Researcher: The target is a DUF1871 family protein from Thermaceae, with this sequence: MQDLAAQVQTYLQIYDPLGLGELAPPEQLYGPVVAEIVEQLALVRSAEEAAQAIHRVLYLAYGNQAGSVRNYAELGRDLFRLFQQDA

The starting design is a 70-residue minibinder: SEERERIPRLIKRARAYIAGEKVLEPEEQNQMIEDVKDAIRFAFSEGDTALSSELASILVAVIRAVARAQ

Co-folded model of the target and the binder:
């Protein structure tokens, strides 16, 4: 059994798309949004949709700190592949 | 020092904004975010982990409050 929430949180903390991990504990930044990201990632059908979903969740929570969706391509690809493998 | 007086005032202003007791223009919102980031960096340089932890929580709360306004 694979813990997708823990893996999603790990990827978010490593990629640190908000760019705030040096100033605030990464788990404080990303822990609160992991469950929603997991729910959205179960619905996506491509790496591009994964990137868009992750960006949208972070933008709703953190506004402009989420930055451009273009910065989410690699994170989206990795997490999409994760959800493909964990069927 | 000036930093010792500035940070408590910043915390008070930030908490008032978070609580909805103060309205800020977008430029003022951005400046508050940058001011809190700078205060965290100052607390790190002083080795004051209690202060840096408090300010990190304030940073997250301010950014979330700004997101609601945007």
């Amino acid at each position: 059994m694979q813990d997708l929430a823990a893996q999603v949180q790990t990827y978010l903390q490593i990629y640190d798309p908000l760019g705030l991990g040096e100033l605030a504990p990464p788990e404080q930044l990303y822990g609160p949004v992991v469950a929603e990201i997991v729910e959205q990632l179960a619905l996506v059908r491509s790496a591009e949709e994964a990137a868009q979903a992750i960006h949208r969740v972070l933008y709703l929570a953190y506004g402009n700190q989420a930055g451009s969706v273009r910065n989410y391509a690699e994170l989206g690809r990795d997490l999409f592949r994760l959800f493909q493998q964990d069927a | 020092s000036e930093e010792r007086e500035r940070i408590p005032r910043l915390i008070k202003r930030a908490r008032a904004y978070i609580a909805g007791e103060k309205v800020l223009e977008p430029e003022e919102q951005n400046q508050m975010i940058e001011d809190v980031k700078d205060a965290i960096r100052f607390a790190f340089s002083e080795g004051d982990t209690a202060l840096s932890s408090e300010l990190a929580s304030i940073l997250v709360a301010v950014i979330r409050a700004v997101a609601r306004a945007q």

How does it sit on the target?

Modeller: Every structure and binding outcome here is computed, with no experiment behind it. The binder uses its second and third helices. Its K37, I40 and F44 on helix 2, with L59 on helix 3, gather around L23 in a target loop. Along helix 3, A56 rests on the target's A24, while S57 hydrogen-bonds to target Q28 and V60 lies against it. The binder's I63, R64 and A67 all meet the target's Y62.

Researcher: Take L to V at position 59, where the leucine touches target L23. Can I order that without worrying about losing binding?

Modeller: No, predicted binding drops sharply. The variant has no reliable placement on the target. Valine is shorter and less comfortable in a helix, so it may fail to reach the target's leucine.

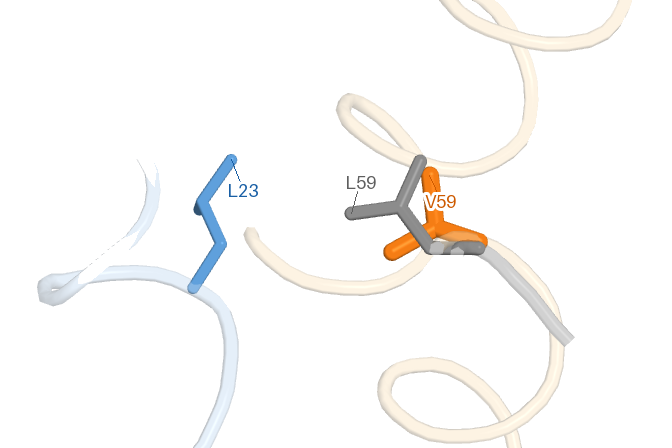
L to V at position 59 beside target L23, with the old side chain in gray, the new one in orange and the target in blue. Each close-up shows one of several predicted models, with close polar atoms joined by dashes; a bond that most other predictions lack is treated as absent in the text.

Researcher: The binder's R64 hydrogen-bonds to target Y62, and both it and A67 lean on that tyrosine. Does R to Y at position 64, with A to V at position 67, reduce binding?

Modeller: Yes, the prediction is a large reduction. No convincing bound arrangement emerges. An aromatic ring and a branched side chain might crowd the tyrosine, though I cannot separate their effects.

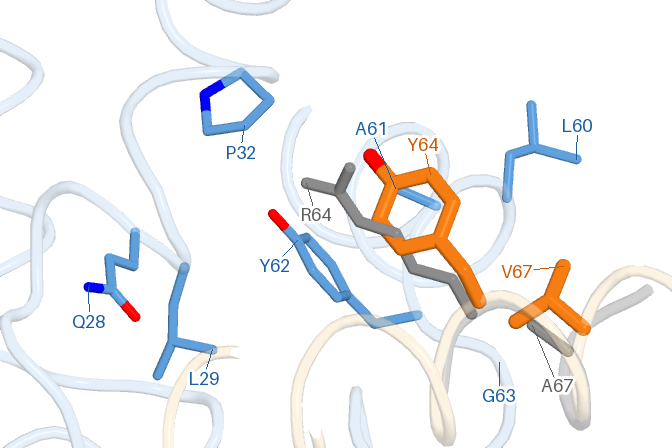
R to Y at position 64 and A to V at position 67, with target residues including Q28, A61 and Y62.

Researcher: At those same two contacts with target Y62, how does R to N at position 64, with A to R at position 67, stack up against the running best?

Modeller: Far behind it on predicted binding. Where the binder would sit is uncertain. Asparagine lacks arginine's reach, and a long charged side chain may not fit where alanine did. Either could be responsible.

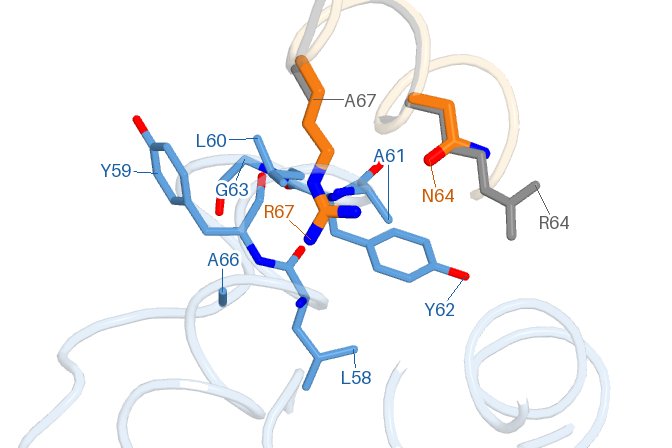
R to N at position 64 and A to R at position 67, overlaid on the earlier design's pose near target A61, Y62 and G63.

Researcher: The binder's I63 touches target Y62 and Q65, beside R64 on that tyrosine. With I to R at position 63 and R to Q at position 64, does the variant still hold on as well?

Modeller: No, it is expected to hold on much less well. It finds no dependable pose. Putting a charge in place of isoleucine's nonpolar surface is a plausible cause, but the glutamine may contribute too.

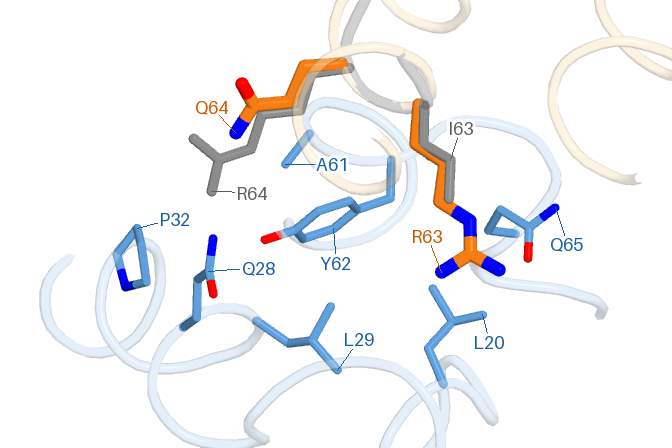
I to R at position 63 and R to Q at position 64, overlaid on the earlier design's pose near target L20, Y62 and Q65.

Researcher: R41 on binder helix 2 only grazes target L23, while R64 bonds to target Y62. Does R to P at position 41, with R to E at position 64, weaken the interaction?

Modeller: Yes, it weakens the modelled interaction severely. The complex is too uncertain to read contacts from. Proline could distort helix 2 among the residues that meet the target loop, and glutamate reverses the charge at position 64. The starting design remains the running best.

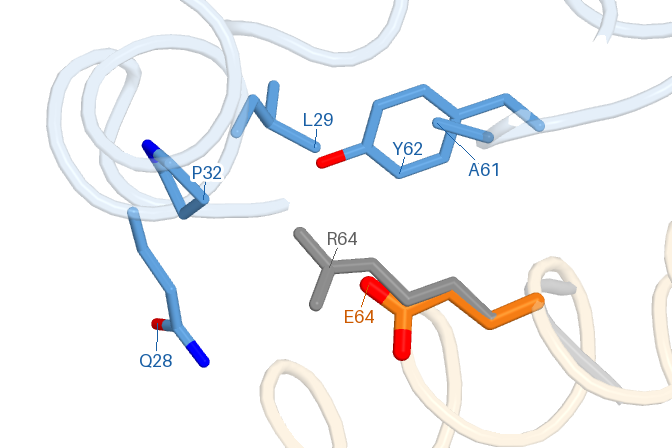
R to E at position 64, overlaid on the earlier design's pose near target Q28, A61 and Y62.

Researcher: N30 on binder helix 2 has no steady target contact. Can I order N to E at position 30 without losing binding?

Modeller: Yes, binding is predicted to improve. The glutamate just brushes the target's N64. Its extra length may bring a hydrogen-bond acceptor toward that amide, although so light a contact is only a partial explanation. This variant becomes the running best.

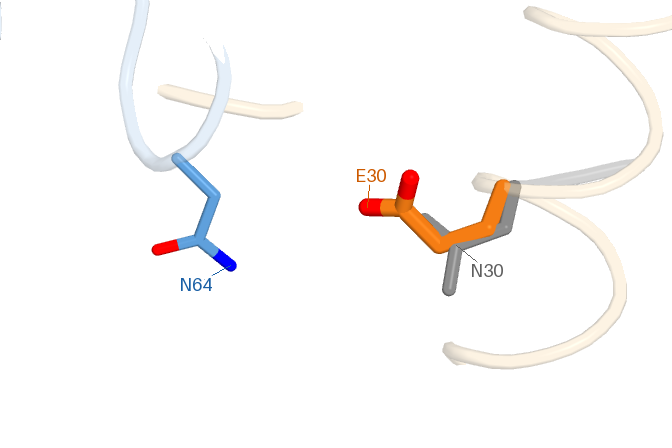
N to E at position 30 beside target N64.

Researcher: In that design, R64 still lies against target Y62, and K12 on helix 1 has no lasting target contact. Does K to P at position 12, with R to P at position 64, reduce binding?

Modeller: No, it increases predicted binding, and both substitutions carry forward. P64 keeps the contact with the tyrosine. Elsewhere, the binder's E30 gains a hydrogen bond to target N64, and its K37 gains contact with target L20 and a hydrogen bond to target Q65. Proline usually disrupts helices, but here a small change in shape may seat helix 2 better. Neither proline can be credited alone.

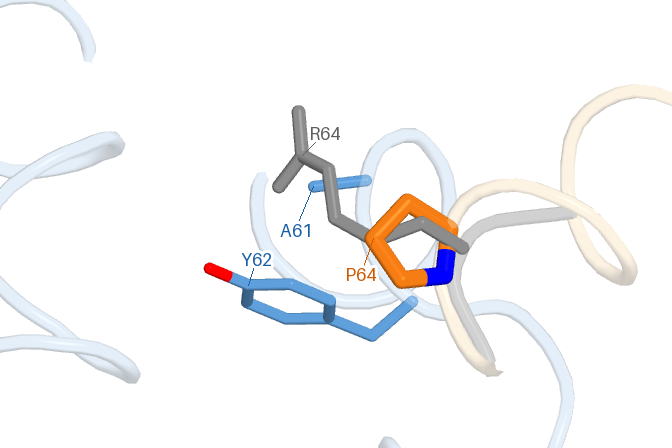
R to P at position 64 beside target A61 and Y62.

Researcher: The binder's L59 touches target L23, and its V60 touches target Q28. How does L to K at position 59, with V to M at position 60, compare with the running best?

Modeller: Far behind it in computed binding. There is no trustworthy bound pose. Lysine would bring a charge into the nonpolar cluster around the target's leucine, which is probably costly, while methionine's part is unknown.

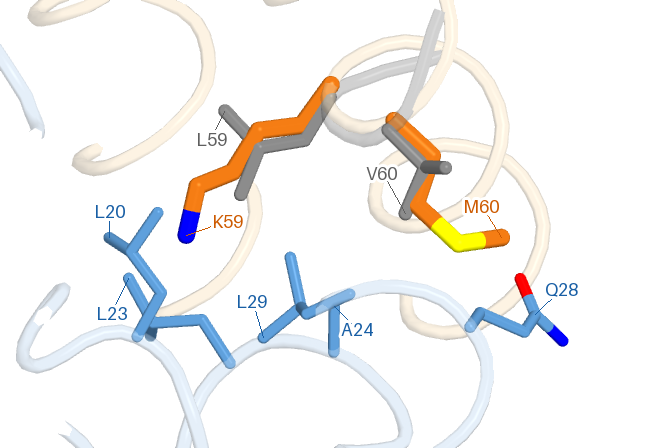
L to K at position 59 and V to M at position 60, overlaid on the earlier design's pose near target L23, A24 and Q28.

Researcher: Consider I to V at position 63 alone, where isoleucine meets target Y62 and Q65. Does that variant hold onto the target as well as before?

Modeller: No, its predicted hold is far poorer. It no longer settles into a clear position. Valine is just one carbon smaller, which suggests that this spot depends on reach and fit as well as nonpolar character.

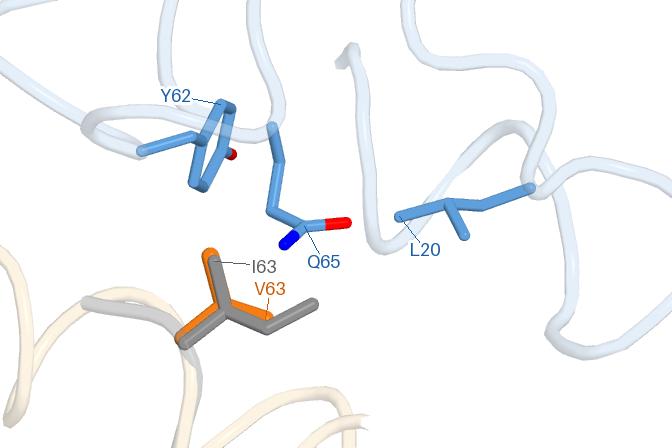
I to V at position 63, overlaid on the earlier design's pose near target L20, Y62 and Q65.

Researcher: F44 on binder helix 2 rests against target L23. Does F to K at position 44 weaken the interaction?

Modeller: No, the modelled interaction tightens, making this the running best. The lysine only skims the target's E22 and L23. A positive charge near that glutamate may suit the edge of the interface better than an aromatic ring, though these faint contacts do not establish a salt bridge.

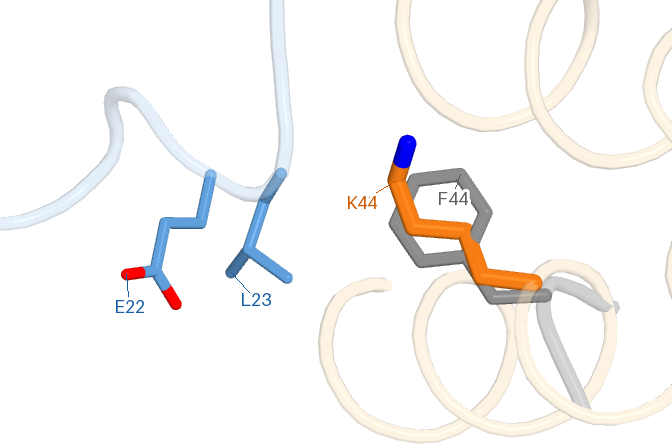
F to K at position 44 beside target E22 and L23.

Researcher: E34 on binder helix 2 is in marginal contact with target Q65, and P64 sits on target Y62. Can I order E to F at position 34, with P to T at position 64, and expect to keep binding?

Modeller: No, predicted binding falls steeply. Phenylalanine finds no steady partner, and threonine only grazes target A61 and Y62. The binder also loses E30's hydrogen bond to target N64, K37's contact with target L20, and the packing that R41 makes with target L23 in the running best. Such scattered losses suggest that helix 2 shifts, through either substitution or both.

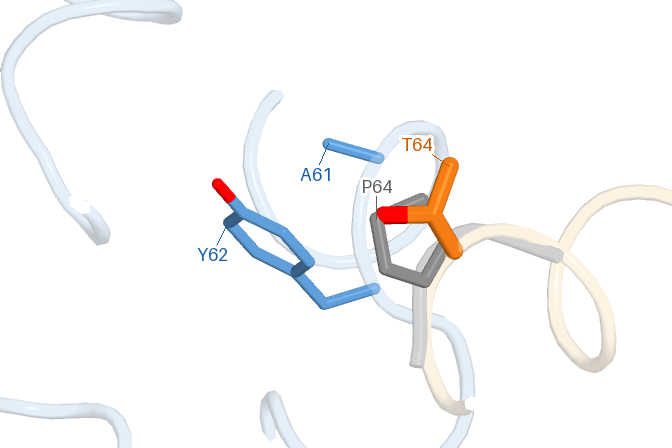
P to T at position 64 beside target A61 and Y62.

Researcher: P8 on binder helix 1 makes no regular contact with the target. Does P to R at position 8 reduce binding?

Modeller: No, computed binding holds about level. Arginine does not engage the target either, which probably explains the indifference. The running best keeps its proline.

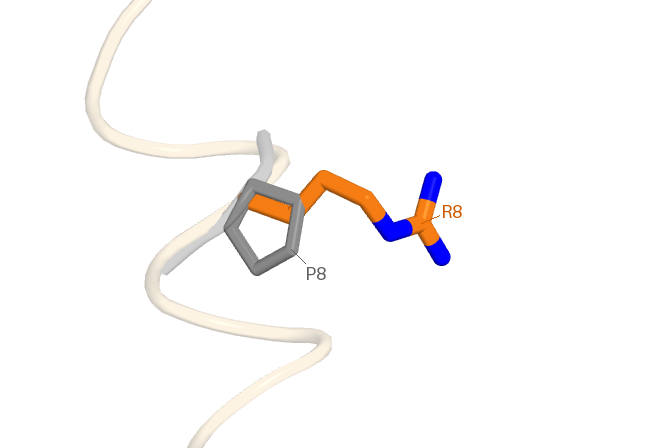
P to R at position 8, with no target residue close enough to be drawn.

Researcher: S52 on binder helix 3 also lacks a steady target contact. How does S to A at position 52 stack up?

Modeller: Roughly level in predicted binding. Alanine stays out of the interface. The binder's K44 gains a hydrogen bond to the backbone of target E22, apparently without enough benefit to matter, and the substitution is not kept.

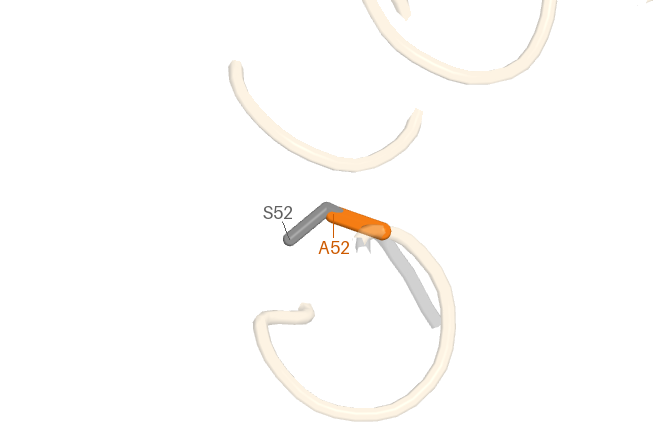
S to A at position 52, with no target residue near enough to show.

Researcher: The binder's R41 lies against target L23, and its V60 against target Q28. With R to V at position 41 and V to I at position 60, does the variant still hold on as well?

Modeller: Yes, about as well in the prediction. V41 scarcely reaches the target's leucine, while the larger I60 touches target A24 as well as Q28. A loss and a gain may cancel, or both may be minor. The running best is unchanged.

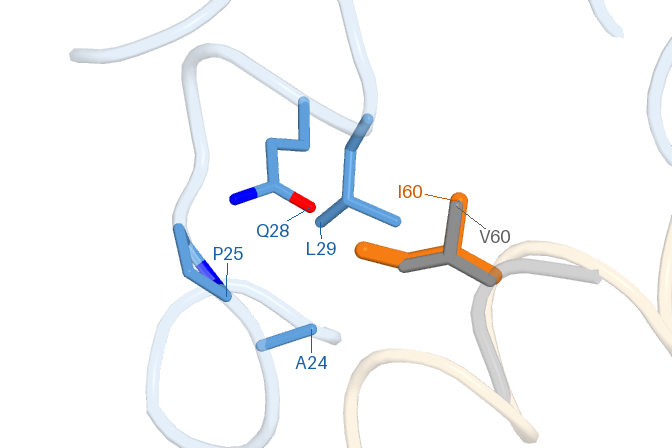
V to I at position 60 beside target A24, P25, Q28 and L29.

Researcher: The binder's K37 touches target L20 and L23 and hydrogen-bonds to target Q65. Does K to L at position 37 weaken the interaction?

Modeller: Yes, the predicted interaction is much weaker. No well-defined complex remains. Lysine seems to do two jobs, laying its carbon chain along the leucines while its amino group reaches the glutamine. Leucine is shorter and branched, and its side chain cannot make that hydrogen bond.

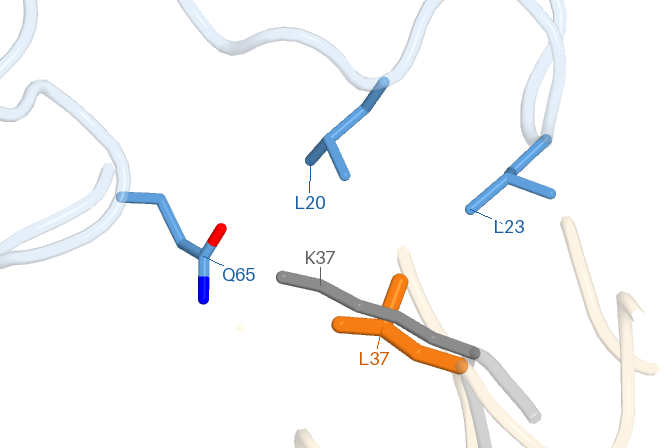
K to L at position 37, overlaid on the earlier design's pose near target L20, L23 and Q65.

Researcher: With the binder's R41 on target L23 and its P64 on target Y62, can I order R to Y at position 41 and P to V at position 64 without losing binding?

Modeller: No, binding is expected to drop. Valine still meets target Y62, but the new Y41 has no steady target contact. The binder's E30 loses its hydrogen bond to target N64, and its K37 loses contact with target L20. Both losses also appear in the threonine variant, hinting that P64 helps position the binder, though each variant carries a second substitution.

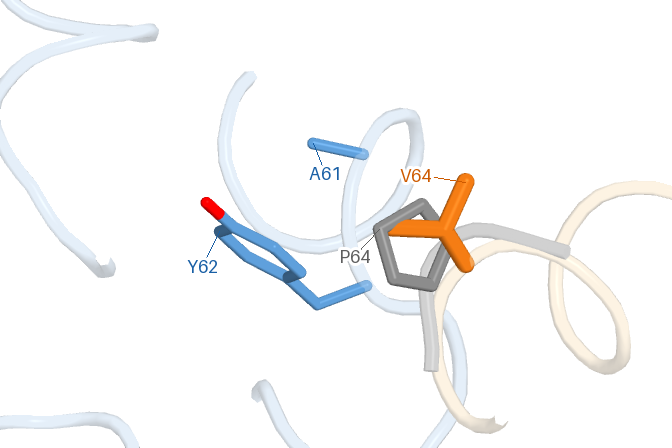
P to V at position 64 beside target A61 and Y62.

Researcher: Which design comes out best overall?

Modeller: The one carrying K to P at position 12, N to E at position 30, F to K at position 44 and R to P at position 64. Its predicted binding is far better than the starting design's, and its interface is modelled with confidence. Its sequence is: SEERERIPRLIPRARAYIAGEKVLEPEEQEQMIEDVKDAIRFAKSEGDTALSSELASILVAVIPAVARAQ

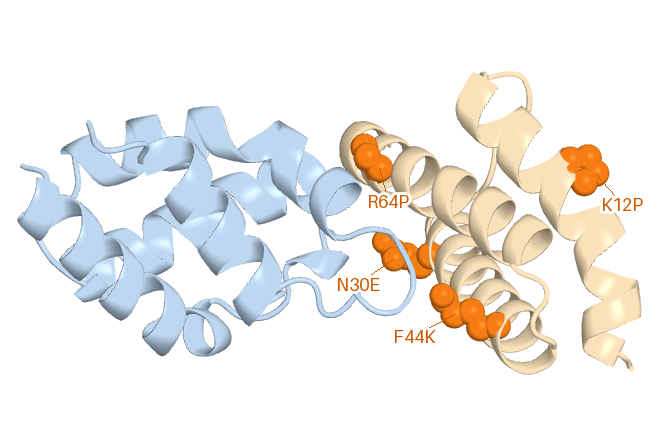
The whole final complex, with the target in pale blue, the binder in pale orange and the side chains that differ from the start as orange spheres.

Researcher: What does this target want from a binder?

Modeller: The predictions favor close nonpolar packing around the target's L23 and Y62. The binder's K37, I40, R41 and L59 surround the leucine, and its I63, P64 and A67 cover the tyrosine. Between them, the binder's A56 and V60 meet target A24 and Q28, and isoleucine appears tolerable at position 60.

Around that core they favor long polar side chains: glutamate at position 30 for target N64, lysine at 37 for target Q65, and lysine over phenylalanine at 44, near target E22. Proline at 64 belongs to the favored design, although its benefit is never separated from that of proline at 12.

They argue against shortening the binder's L59 or I63 to valine, or trading its K37 for leucine. Less certainly, because those substitutions come in pairs, they also argue against positive charge at positions 59 and 63, extra bulk at 67 and proline at 41.